Interviewer: We start with a nanobody against a MarR family transcriptional regulator from Demequina.

The target is: MDDVDRLDALARMLDRALTRAFESALADRSTTSAEFVMLSVLAAADGPLAWEAVEARLPVGYTPARATDAWNGLEAGGWAAEVDGRHVATDEGLEALEALHGEIERLHDHARDGISDEDYAVAVRVLRTMRDNVED

The starting binder is: EVQLVESGGGLVQPGGSLRLSCTASGMISGISSMGWYRQAPGNQRELAATILSGGVKDYADSVKGRFTISRDKNTVYLQMNSLKPEDTAVYYCHLNLFVISDFSFQYWGQGTQVTVSS

The two are predicted to dock like this:
Amino acid sequence: MDDVDRLDALARMLDRALTRAFESALADRSTTSAEFVMLSVLAAADGPLAWEAVEARLPVGYTPARATDAWNGLEAGGWAAEVDGRHVATDEGLEALEALHGEIERLHDHARDGISDEDYAVAVRVLRTMRDNVED
Amino acid sequence: EVQLVESGGGLVQPGGSLRLSCTASGMISGISSMGWYRQAPGNQRELAATILSGGVKDYADSVKGRFTISRDKNTVYLQMNSLKPEDTAVYYCHLNLFVISDFSFQYWGQGTQVTVSS
């Protein structure tokens, strides 16, 4: 591999590699990425959410079917519940979310093996600067 | 919903010190970074300091050696020493909660004024 690789291509390849590793870690705990995202939405809320409020907090590109499937999985697994039309993460769901974040942190720690704190900080600053330069 | 409560701003003479603090309240899991951005009148908001979940710290060149960021659980601190008039700005607490890929929850504080003047 020569030095003509563009940083944006490498960033995309890294994102894909991390995403696959995240999905594998989630699957080991019987969780999909959509379930993880929805559980995170519920956990971040100040209280139980009406369904429209759940949908409004999901990333762009979540179809109603994808959102419904994620909800059904969370409910079937006991990680989320509906009470009087309001949607909430259960205590088991919050514990599971914390464990999943721990796995993701371990993955990120592994991804930076052999990288000094200084080099990592420079990389973060470079990527942030590039993002800021192209966003309005 | 997550709320950020900032404190510690104020008026100080050049060469003085201030300590900013910011506490995130609400259900917090998955903190990717916490930090401080600042905005002087007529300027764009710029990063002053950030601390990543792994403890890695990053500073704007203009504040290196004078500012120190630290974090204790859901609270981030910015120790600002040797303050200069050009440090005058509104300082905004920033919280980034990782979810997946290009989706995260970002929260901003209301801002605290730091004024460095004689």

How does it sit?

Designer: The complexes are modelled, so every structure and outcome here is computed, not measured. Numbering is sequential along each chain. Binder CDR3 lies against target F22, V37, S40, V41 and A44, a largely nonpolar surface. CDR1 reaches target H101, while CDR2 meets target Y120 and A121, with binder D58 forming salt bridges to target R125 and R128.

Interviewer: True or false: I100→V/F105→H/Y107→E would boost affinity.

Designer: False; predicted affinity drops sharply. In CDR3, I100 packs against target F22, F105 covers target S40, V41 and A44, and Y107 grazes A44. The variant has no reliable pose, but smaller or more polar side chains plausibly suit this surface less.

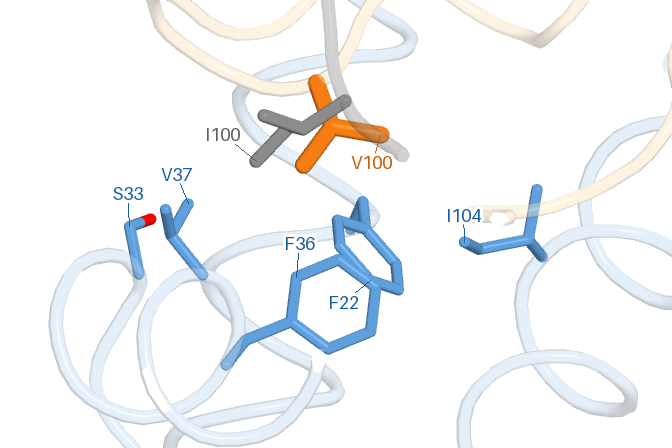
Binder I100→V near target F22, V37 and I104, with the old side chain gray, the new one orange and target residues blue. Throughout, dashed lines are the polar contacts of just the one model drawn; the text goes by what most predictions agree on, which may be fewer bonds.

Interviewer: If we make G30→R/L52→F/F98→L, do we lose affinity?

Designer: Yes, predicted affinity falls steeply. Binder G30 sits by target H101, L52 against target Y120, and F98 against target F22 and I104. All three loops change and no convincing placement emerges, so no single swap takes the blame.

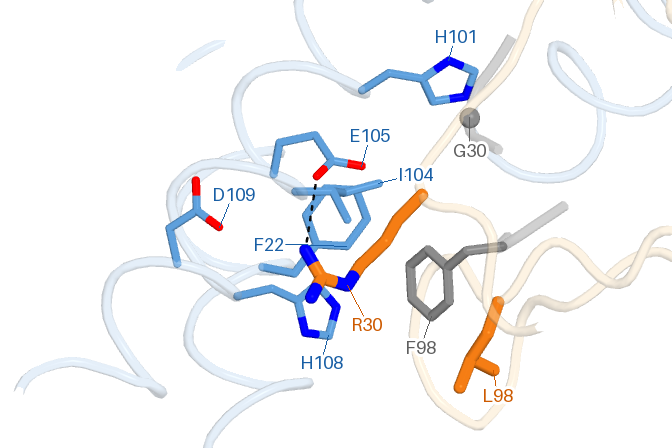
Binder F98→L and G30→R near target F22, H101, I104 and H108.

Interviewer: Suppose K57→W were introduced into CDR2. What would happen to binding?

Designer: It is predicted to weaken. Binder K57 only brushes target A121, and the tryptophan variant has no dependable pose. So slight a contact doesn't explain the loss.

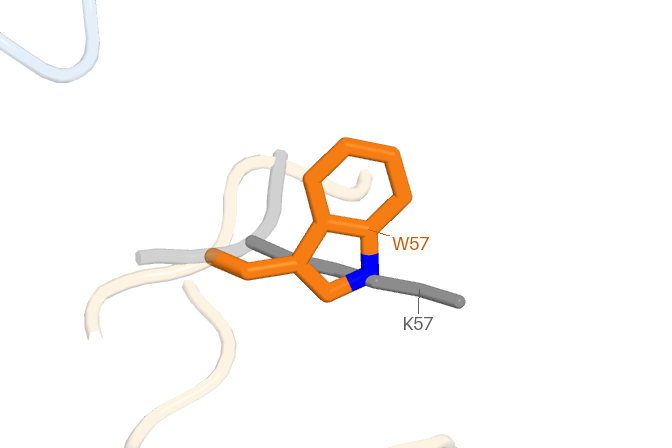
Binder K57→W, with no target residue close enough to draw.

Interviewer: Is S101→P expected to enhance or reduce affinity?

Designer: It is expected to enhance it, making this the best design so far. Binder S101 hydrogen-bonds to target T19, whereas proline just skims target D15. Binder F98 also moves from target F22 and I104 to H108. Proline restricts the backbone, so it may hold CDR3 in a useful shape that outweighs the lost bond.

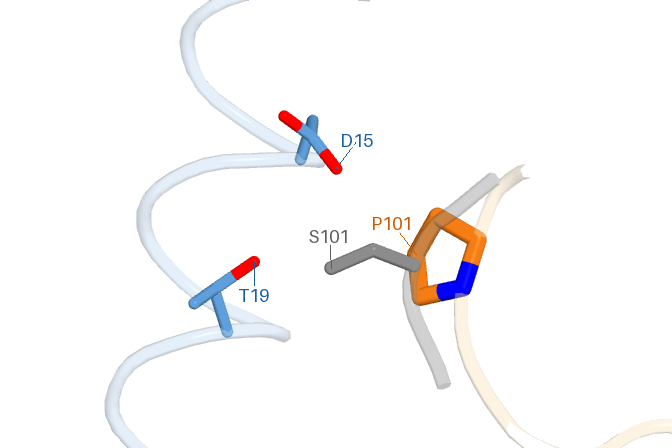
Binder S101→P near target D15 and T19.

Interviewer: Is S29→V/F98→L/F105→Y better, worse or the same as the best design so far?

Designer: Worse, by prediction. Binder V29 still touches target H101 but lacks serine's hydrogen bond, and L98 hardly reaches target H108. Binder Y105 trades the packing on target S40, V41 and A44 for a hydrogen bond to target R57's backbone. The pose shifts, and the new contacts apparently don't repay the losses.

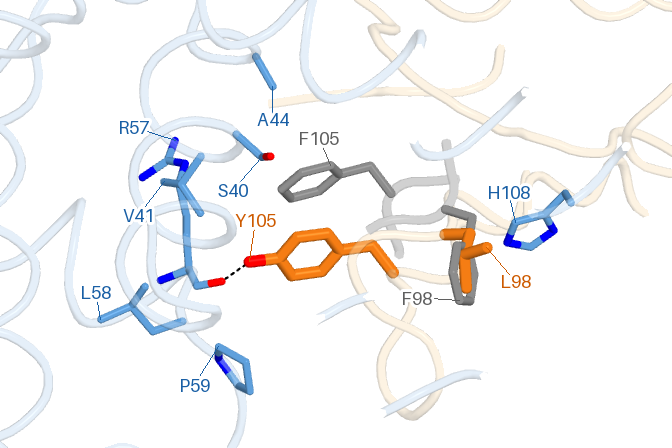
Binder F105→Y and F98→L near target S40, V41, A44, R57 and H108.

Interviewer: True or false: S29→Y/I100→A/F103→N would raise affinity.

Designer: False; computed affinity goes down. Binder Y29 leaves target H101 for A43, L94 and L97. Binder A100 scarcely reaches target F22 and V37, and N103 keeps target P59 but loses V37 and V41. Binder V99 also slips off target F36 and V37, so thinner nonpolar coverage is a likely cost.

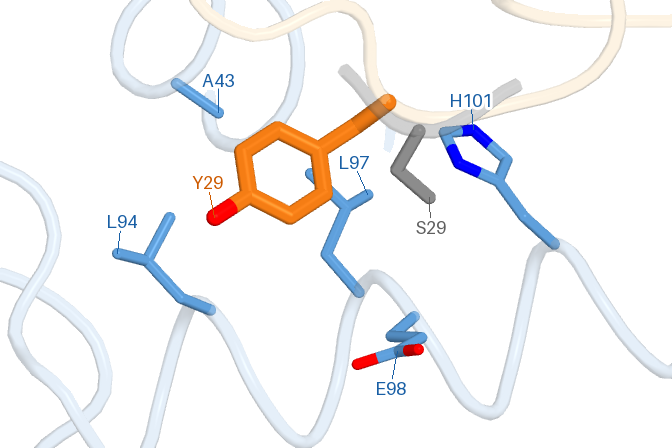
Binder S29→Y near target A43, L94, L97 and H101.

Interviewer: Do we lose affinity with M27→I/Y59→S/V99→Y?

Designer: Yes, a large loss is predicted. Binder M27 rests on target A43 and L97, Y59 has no lasting contact, and V99 nestles against target F36, V37 and S40. Tyrosine may be too bulky there, though without a trustworthy pose that remains a guess.

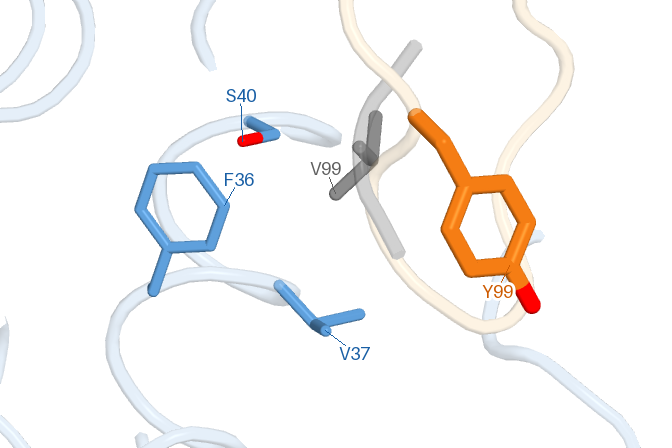
Binder V99→Y laid onto the earlier design's pose, near target F36, V37 and S40.

Interviewer: Suppose we introduce S53→Y in CDR2. What happens?

Designer: Probably little change in modelled binding, so it isn't carried forward. Binder S53 grazes target E105. Tyrosine packs on target E105 and H108 and hydrogen-bonds to D109 and E105's backbone, while its own backbone bonds to target R112. Binder G30 loses its backbone bond to target H101, but the contacts don't really explain the level result.

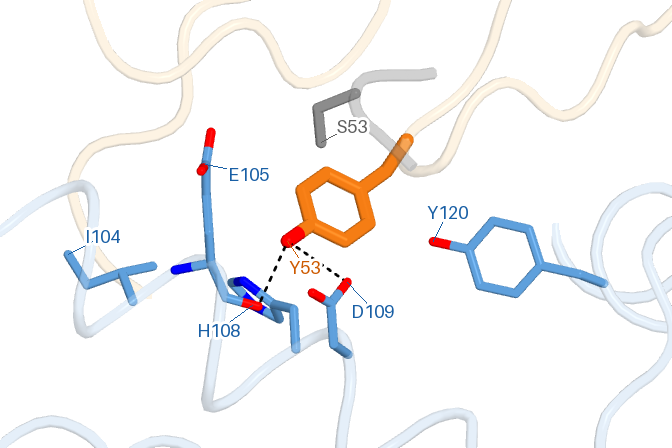
Binder S53→Y near target E105, H108 and D109.

Interviewer: Should G30→D/Y59→D/F103→L be affinity-enhancing or affinity-reducing?

Designer: It is expected to be reducing. Binder D30 loses glycine's backbone bond to target H101 and puts a negative charge near target E105, probably causing repulsion. Binder L103 keeps target V41 but gives up V37 and P59. Position 59 of the binder makes no stable contact either way, and the pose moves.

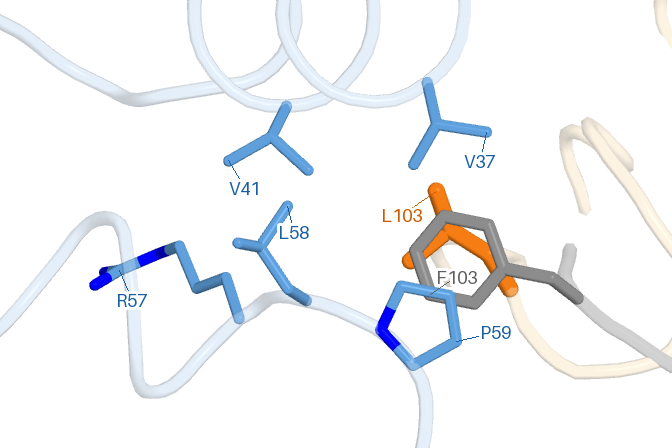
Binder F103→L near target V37, V41 and P59.

Interviewer: How does S53→N/G54→T/D58→Q compare with the best design so far?

Designer: It is predicted to bind worse. In CDR2, N53 only brushes target E105, as serine does, and T54 gains a hydrogen bond to target R112. Binder Q58 replaces the salt bridges with packing on target A121 and V124 and a hydrogen bond to R128. That may be a poor exchange, or the backbone may need glycine's flexibility at 54.

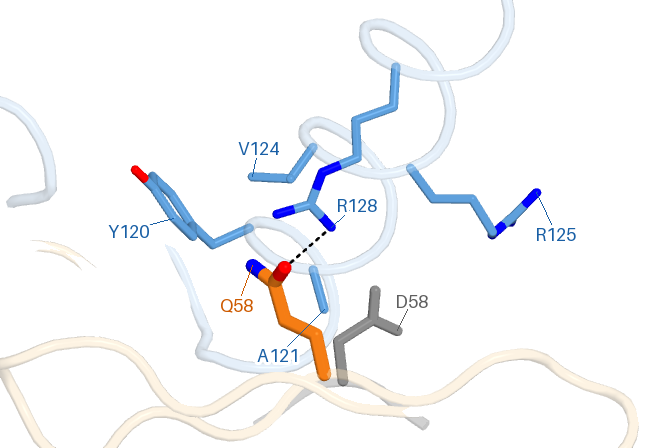
Binder D58→Q near target A121, V124, R125 and R128.

Interviewer: True or false: S29→D/G30→V/G54→N would strengthen binding.

Designer: False; modelled affinity plunges. Binder S29 and G30 both hydrogen-bond to target H101, and G54 lies by target R112. No credible pose results. Aspartate may be unwelcome near target E98 and E105, and replacing the glycines could strain the loops.

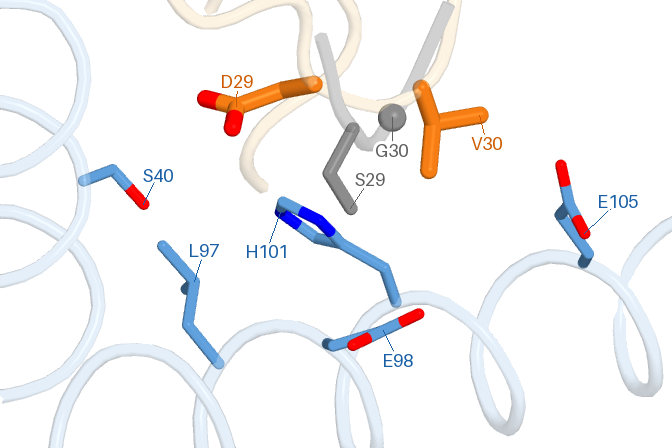
Binder S29→D and G30→V near target E98, H101 and E105.

Interviewer: If we make G54→L/F103→L/Y107→D, does affinity suffer?

Designer: Yes, heavily, in the prediction. Binder G54 and Y107 lightly touch target R112 and A44 respectively, while F103 spans target V37, V41 and P59. Leucine covers less of that patch in the earlier variant and may do so again, but this pose is too uncertain to tell.

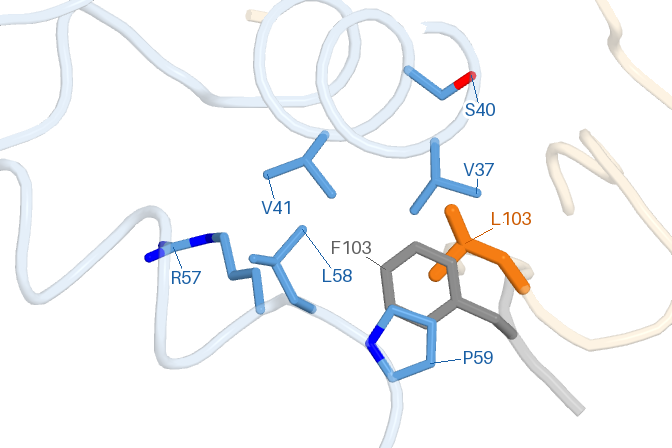
Binder F103→L near target V37, V41, R57 and P59.

Interviewer: Suppose S53→Y/D58→Y/I100→T were introduced. What would binding do?

Designer: It is predicted to improve, and this becomes the best design so far. Binder Y53 again engages target E105, H108, D109 and R112. Binder Y58 exchanges the salt bridges for packing on target A121, V124 and R125, and framework L47 meets target R128. Binder T100 keeps target F22 but drops V37. Since Y53 alone is neutral, the gain seems to need another swap, perhaps the broad ring at 58 lying along the helix.

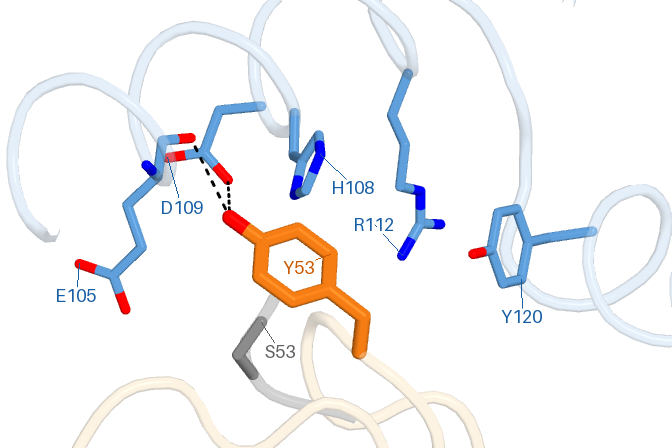
Binder S53→Y near target E105, H108, D109 and R112.

Interviewer: Is Y53→S/Y58→D/F98→W expected to enhance or reduce affinity?

Designer: It is expected to reduce it greatly. Binder S53 has no persistent contact, D58 swaps its packing for a salt bridge to target R128, and L47 loses R128. Binder W98 touches target F22, I104 and H108, as phenylalanine now does. Losing the tyrosines probably matters, though tryptophan's bulk may contribute.

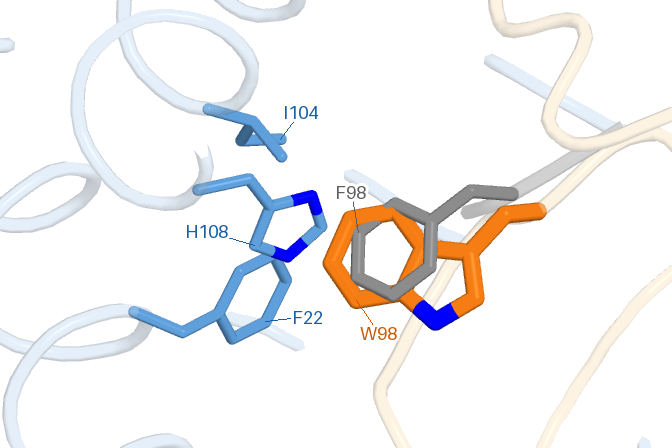
Binder F98→W near target F22, I104 and H108.

Interviewer: Is I28→T/F98→Y/Q106→E better, worse or the same as the best design so far?

Designer: Better, as predicted, so it is kept. Binder T28 lightly touches target A43 and A44, where isoleucine has no regular contact. Binder Y98 holds target I104 and H108 but leaves F22, and position 106 stays out of contact. Binder I31 gains target I104 and E105, and S29 trades packing on target H101 for a backbone bond. CDR1 may be settling more snugly, but no swap is isolated.

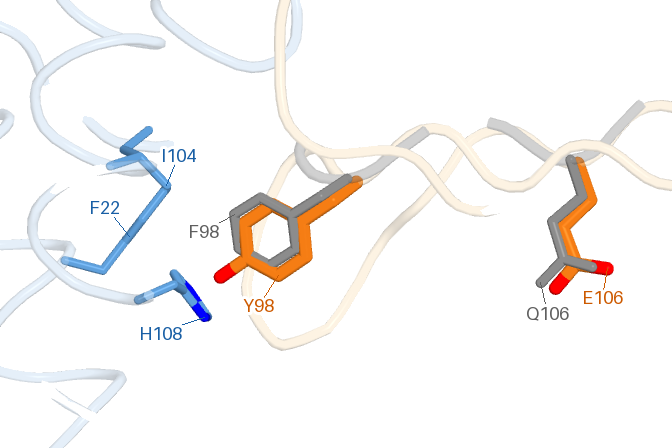
Binder F98→Y and Q106→E near target F22, I104 and H108.

Interviewer: Which design is best overall?

Designer: That last one, carrying I28→T/S53→Y/D58→Y/F98→Y/I100→T/S101→P/Q106→E. It has a confidently modelled interface and is predicted to bind far better than the start.

Its sequence is: EVQLVESGGGLVQPGGSLRLSCTASGMTSGISSMGWYRQAPGNQRELAATILYGGVKYYADSVKGRFTISRDKNTVYLQMNSLKPEDTAVYYCHLNLYVTPDFSFEYWGQGTQVTVSS

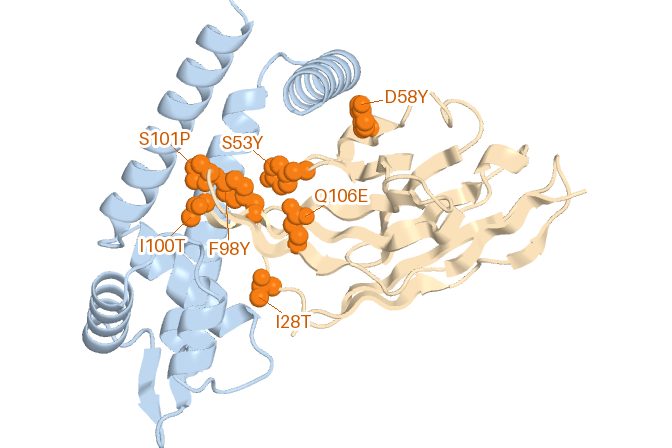
The final complex, with the target pale blue, the binder pale orange and side chains that differ from the start as orange spheres.

Interviewer: What does this target want from a binder?

Designer: The predictions favor nonpolar CDR3 coverage of target F36, V37, S40, V41, A44 and P59, from a compact V99 and phenylalanines at 103 and 105. Near target T19 and F22 they favor proline at binder 101, the only swap that helps by itself, and accept threonine at 100. Binder 98 suits phenylalanine or tyrosine against target I104 and H108.

In CDR1 they favor a small hydrogen-bonding S29 at target H101, with I31 packing nearby. In CDR2, L52 and V56 cover target Y120, while tyrosines at 53 and 58 lie along the helices around target H108 and V124.

They disfavor tryptophan at binder 57 and variants that shrink the CDR3 aromatics, replace G30 or G54, or put acids at 29, 30 or 107. Apart from the tryptophan, those warnings come from combined swaps, so each is tentative.